The target is MoaD from Algoriphagus, the small sulfur carrier subunit of molybdopterin synthase.

Target sequence: MDELITVRFFGMVAEKLGKQELVLENPGNSDRLLEHLNENYPDLKEIKFSLAVNKKLCTEPSIIPIGAEVAILPPFSGG

The binder is a nanobody, numbered sequentially along its chain, that starts as: QVQLQESGGGLVQAGGSLRLSCAASGNPVSDYDFGWYRQAPGKEREFVAAIYTEDYTLYADSVKGRFTISRDNAKNTVYLQMNSLKPEDTAVYYCASDFKRYWGQGTQVTVSS

Here is the predicted structure of the unmutated complex.
Amino acid sequence: MDELITVRFFGMVAEKLGKQELVLENPGNSDRLLEHLNENYPDLKEIKFSLAVNKKLCTEPSIIPIGAEVAILPPFSGG
Amino acid sequence: QVQLQESGGGLVQAGGSLRLSCAASGNPVSDYDFGWYRQAPGKEREFVAAIYTEDYTLYADSVKGRFTISRDNAKNTVYLQMNSLKPEDTAVYYCASDFKRYWGQGTQVTVSS
């Protein structure tokens, strides 16, 4: 399905990238999204972050549903 | 520079409720990410809940559905509403801000059976 998703960047992640959100075609899963983000925003490799899909933390590769909101978050969780 | 002060802890019976407060000074709470953490005796500090800008919230699985994090920008305060408390929720609760750069001193929550 070729629907758009929104990726939102929060806190220090947003500040580092100078960007609060991005709209793109759904890459299908979190691994592919992270590849896209790392290729287009290499500064992400310099910071630790957590990924959430529709407000659920992703601790393993996950499918990104149609129309999902993905959040790239400072790591309050796990730490 | 943010200074954080927790309050609202205490002793409560299982099934009860408490609301913790984290008063921030310096910068507005609307500009920062906040988290609640807890540490029981002999255990590592664990994540409880976080609130990000635009009120994006996350919860640890162990508290989801029972705890609610919120903020009141007018009072410059972040809250943790804790319902349906269990003995395993007993811990010192800490408020943290800005990627855990700033921490409060902690408030004790004790849940008796």
């Amino acid at each position: 399905m070729d629907e758009l998703i929104t990726v939102r960047f929060f806190g220090m992640v947003a500040e580092k990238l100078g960007k609060q959100e991005l709209v793109l075609e759904n890459p299908g899963n979190s691994d592919r999204l992270l590849e896209h983000l790392n290729e287009n925003y290499p500064d992400l490799k310099e910071i630790k972050f957590s990924l959430a899909v529709n407000k659920k933390l992703c601790t393993e590769p996950s499918i990104i549903p149609i129309g999902a909101e993905v959040a790239i978050l400072p790591p309050f969780s796990g730490g | 520079q943010v200074q954080l002060q927790e309050s609202g802890g205490g002793l409560v019976q299982a099934g009860g409720s408490l609301r913790l407060s984290c008063a921030a000074s310096g910068n507005p709470v609307s500009d920062y990410d906040f988290g609640w953490y807890r540490q029981a005796p002999g255990k590592e500090r664990e994540f409880v809940a976080a609130i990000y800008t635009e009120d994006y919230t996350l919860y640890a699985d162990s508290v989801k559905g029972r705890f609610t994090i919120s903020r009141d920008n007018a009072k410059n305060t972040v809250y943790l509403q804790m319902n349906s408390l269990k003995p395993e929720d007993t811990a010192v609760y800490y408020c943290a801000s800005d990627f855990k750069r700033y921490w409060g001193q902690g408030t004790q929550v004790t849940v008796s059976s």

The site on MoaD combines strand residues R8, F10, A52, E69, A71 and L73 with loop residues G11, N54 to L57, and the tail from P74 to G79. It offers nonpolar side chains, charged groups and backbone available for hydrogen bonding. All structures and effects on binding described here come from computation, not experiment.

## Candidate 1: F34I

F34I, in CDR1, leaves predicted binding essentially unchanged. Neither the starting design nor this smaller, branched variant can be placed confidently on MoaD, so there are no contacts to compare. The start remains the running best.

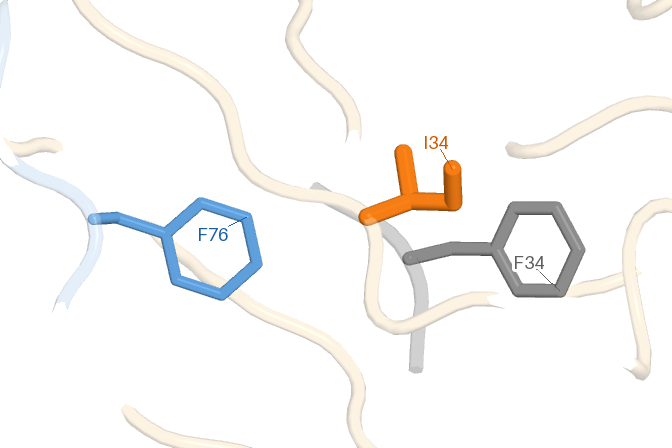
F34I near target F76, with the old side chain gray, the new one orange and the target's residues blue. Here and below, any dashes link polar atoms that lie close in one sampled model; only those that persist from model to model count as bonds in the text.

## Candidate 2: D33N

D33N brings a predicted gain and becomes the running best. The nanobody now takes a defined position, with N33 of CDR1 resting against target F76. Asparagine is about the size of aspartate but neutral, which suggests that an amide is easier to bury beside the aromatic ring than a carboxylate.

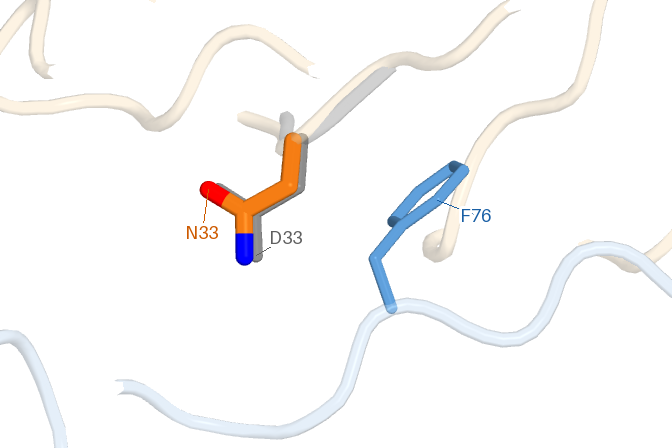
D33N and target F76, with the old binder laid onto the new pose.

## Candidate 3: F99L

Predicted binding holds level with F99L, which is not kept. Neither side chain at this CDR3 position makes lasting contact with MoaD, so the ring probably has little to contribute.

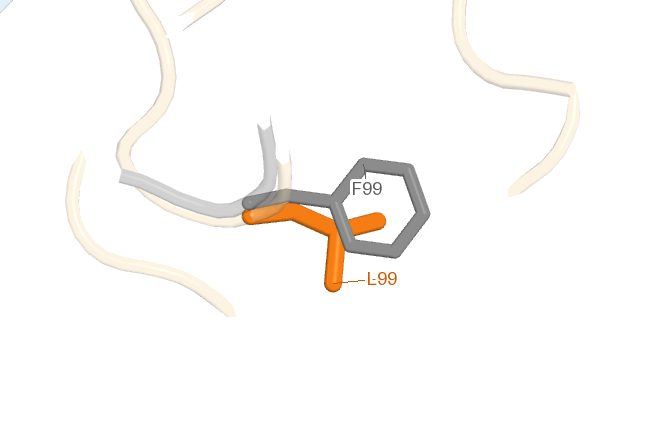
F99L, with no target residue close enough to draw.

## Candidate 4: S97L

S97L, in CDR3, gives a predicted loss. The serine only grazes target F76, yet with leucine the binding mode becomes uncertain. The added bulk may disturb the base of the loop.

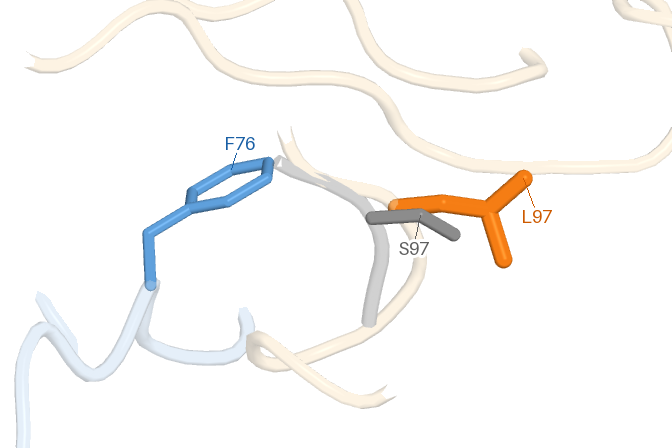
S97L beside target F76.

## Candidate 5: L58S

L58S causes a large predicted loss. In the running best, this CDR2 leucine lies against target A52, K56 and L57; the serine variant has no reliable placement. A short, polar side chain presumably cannot cover the same nonpolar surface.

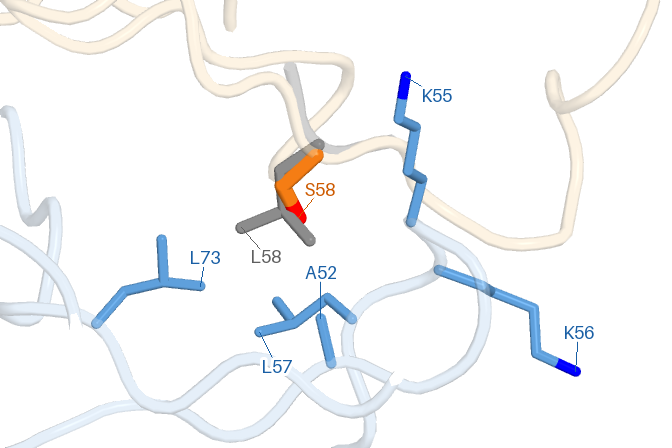
L58S laid onto the earlier pose, with target A52, K55, K56, L57 and L73.

## Candidate 6: Y52G

A large predicted loss follows Y52G in CDR2. The tyrosine packs against target L73 and P74 and hydrogen-bonds to the backbone of P74 and F76. Glycine has no side chain for either job, which likely explains why the complex is no longer well defined.

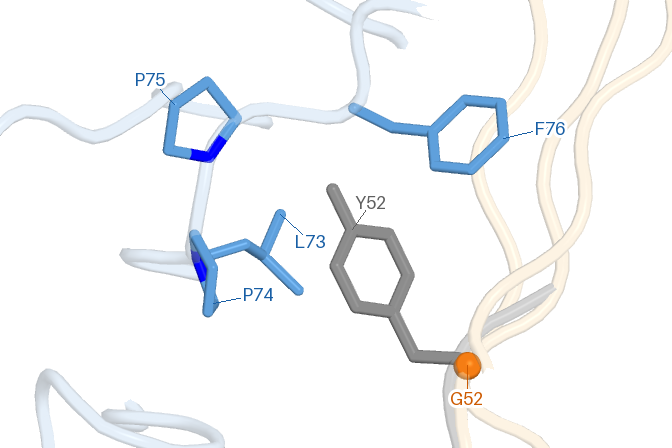
Y52G laid onto the earlier pose, with target L73, P74, P75 and F76.

## Candidate 7: Y59D

Y59D produces a predicted loss. Binder Y59, in CDR2, forms backbone-to-backbone hydrogen bonds with target K55 and L57, whereas the variant cannot be placed with confidence. Aspartate has the same backbone groups, so the cause may be indirect: it is less suited than tyrosine to the extended shape that such pairing favors.

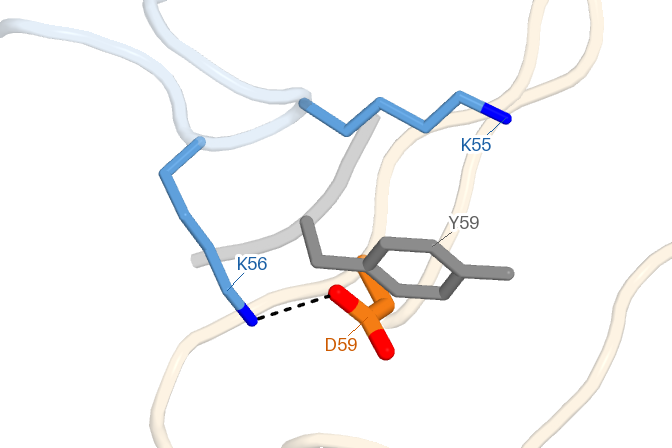
Y59D with target K55 and K56.

## Candidate 8: N33K

With N33K, the predicted loss is large. The asparagine's packing against target F76 gives way to an uncertain binding mode. Both aspartate and lysine fare worse than asparagine, suggesting that charge of either sign is unwelcome here, although lysine's length may also matter.

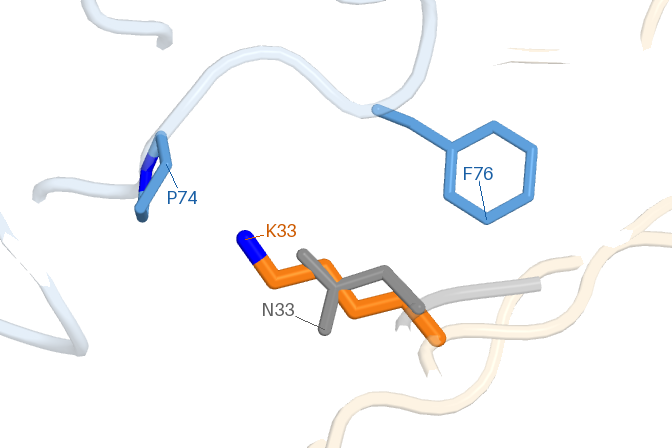
N33K with target P74 and F76.

## Candidate 9: Y52F

Y52F leads to a predicted loss. Phenylalanine retains the ring that lay against target L73 and P74, but lacks the hydroxyl for bonding to the tail's backbone, and no dependable pose emerges. The loss is smaller than with glycine, implying that ring and hydroxyl both contribute.

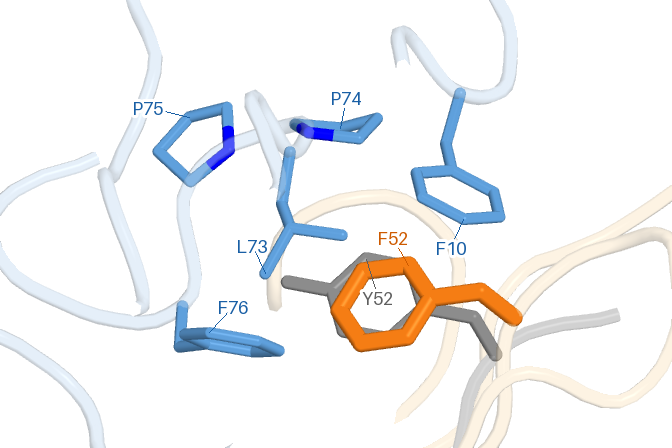
Y52F with target F10, L73, P74, P75 and F76.

## Candidate 10: S97A

S97A results in a predicted loss. Serine's contact with target F76 is marginal, but the alanine variant has no settled placement. Since both a small and a large nonpolar replacement do worse, crowding alone is an unlikely explanation. The hydroxyl may support the shape of CDR3, though the target contacts do not establish this.

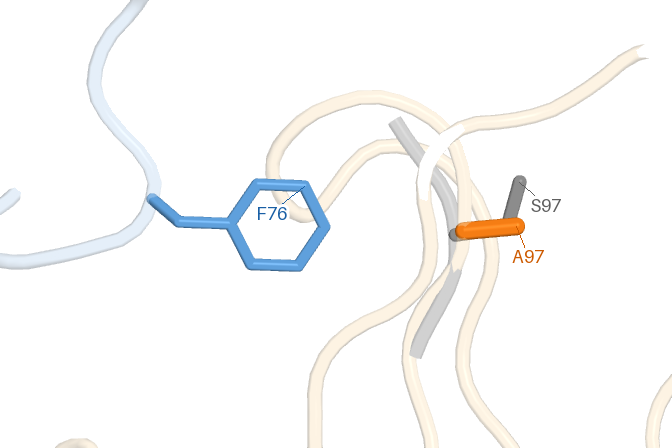
S97A beside target F76.

## Candidate 11: F34M

F34M delivers a large predicted gain and joins D33N in the running best. Methionine, like phenylalanine, only brushes target F76, and binder L58 loses its packing against target K56, so the contacts do not explain the gain.

This position usually faces a nanobody's core, where a flexible methionine might let CDR1 settle more favorably. Isoleucine brought no such benefit, perhaps because it is branched, but it was tried with D33 still present.

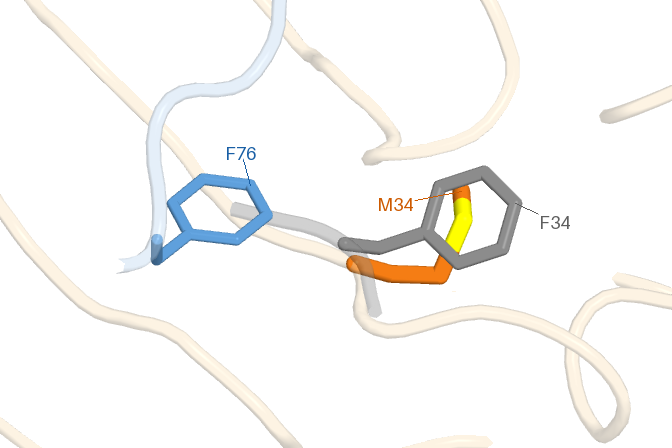
F34M near target F76.

## Candidate 12: G35E

G35E incurs a large predicted loss. The CDR1 glycine lightly touches target F76, and with glutamate the arrangement of the complex becomes doubtful. Glycine probably leaves room for the target's ring, room that glutamate would fill with both bulk and charge.

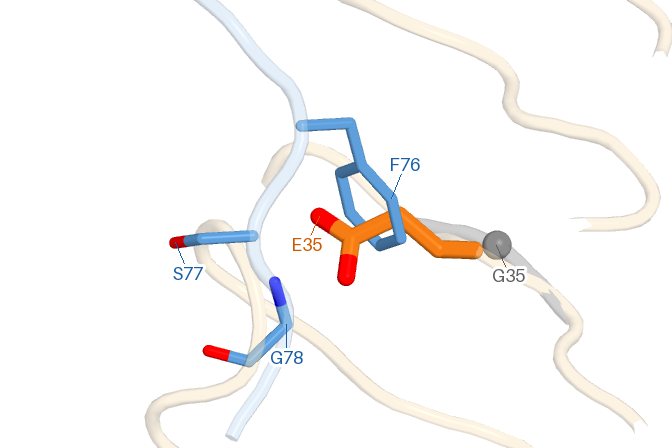
G35E laid onto the earlier pose, with target F76, S77 and G78.

## Candidate 13: T57P

T57P yields a predicted gain and is carried forward. Where threonine only skims target K55, proline packs against it, and neighboring binder Y56 gains a hydrogen bond to target E69. The nonpolar ring suits the hydrocarbon stretch of a lysine, and its rigidity may hold CDR2 in a shape that positions Y56.

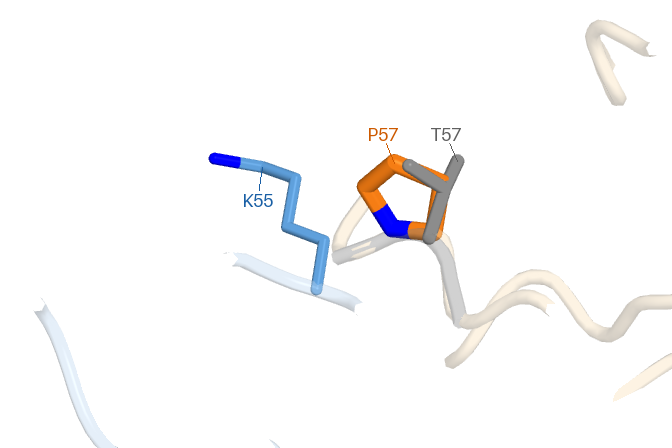
T57P beside target K55.

## Candidate 14: F99L

F99L, now made alongside M34 and P57, is neutral for predicted binding and is not adopted. Neither residue steadily engages MoaD, consistent with a position outside the interface.

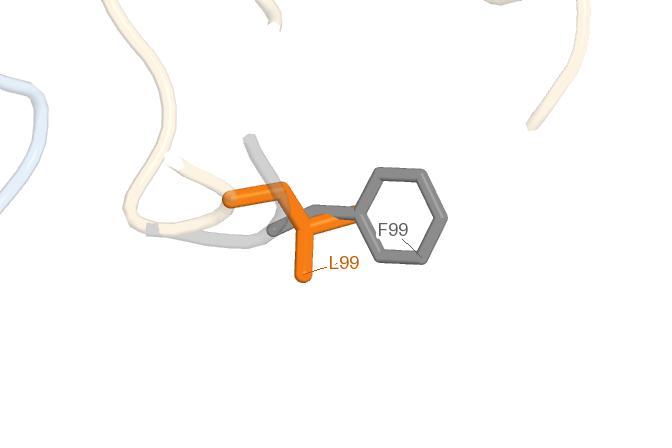
F99L, with no target residue near enough to show.

## Candidate 15: D98R

D98R registers a predicted loss. Both residues make only glancing contact with target F76, leaving the result unexplained at the interface. Reversing the charge and lengthening the side chain might alter the conformation of CDR3.

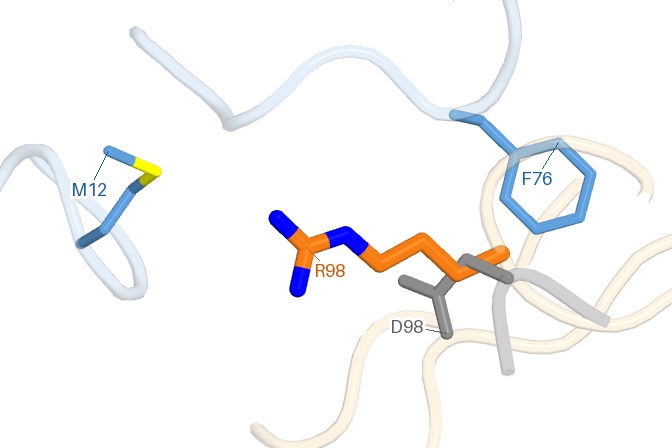
D98R with target M12 and F76.

## Candidate 16: R101K

R101K makes no appreciable difference to predicted binding, and the running best stands. Lysine at this CDR3 position rests against target G79, which arginine scarcely reaches. The positive charge is conserved, and closer contact with a terminal glycine apparently adds little.

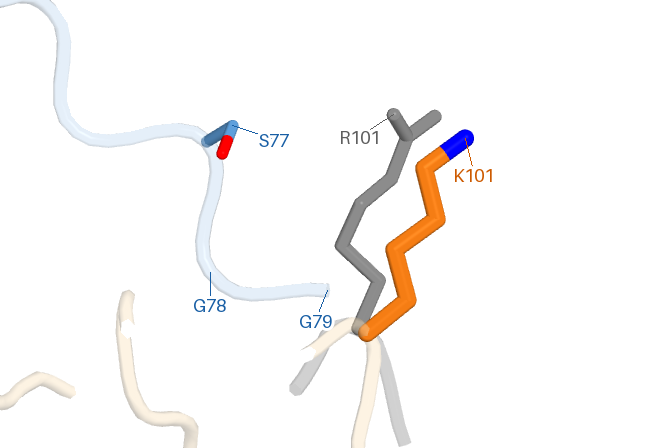
R101K with target S77, G78 and G79.

## The final design and its interface

The best design overall is D33N/F34M/T57P, with a large predicted gain over the start and an interface modelled with moderate confidence.

Final sequence: QVQLQESGGGLVQAGGSLRLSCAASGNPVSDYNMGWYRQAPGKEREFVAAIYTEDYPLYADSVKGRFTISRDNAKNTVYLQMNSLKPEDTAVYYCASDFKRYWGQGTQVTVSS

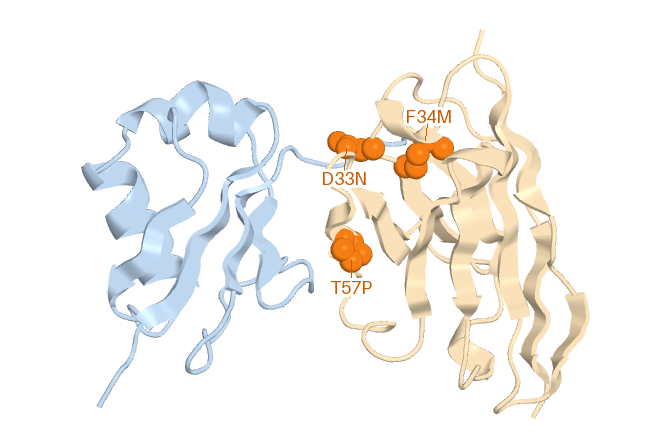
The final complex, with MoaD pale blue, the binder pale orange and the substituted side chains N33, M34 and P57 as orange spheres.

The predictions favor a binder that surrounds target F76 with uncharged, largely nonpolar residues. Binder N33, Y37, F47, A50 and A96 all lie against it, and Y37 also hydrogen-bonds to its backbone. Farther along the tail, binder A96 and W103 meet target G78. The framework thus supplies much of this surface, although no substitution tests its part.

CDR2 carries most of the remaining interface. The preferred residues are tyrosine at 52, with both ring and hydroxyl, proline at 57, a hydrophobic leucine at 58, and tyrosine over aspartate at 59, where the backbones pair. In the model, binder E54 and Y56 also cover target F10, and binder D61 forms a salt bridge with target K56.

Positions with little direct contact matter too: the predictions favor M34, G35, S97 and D98 in the binder, while the substitutions tried at 99 and 101 make little difference. They argue against placing charge at binder positions 33 or 35, making 97 nonpolar, reversing the charge at 98, or trimming the side chains at 52 and 58.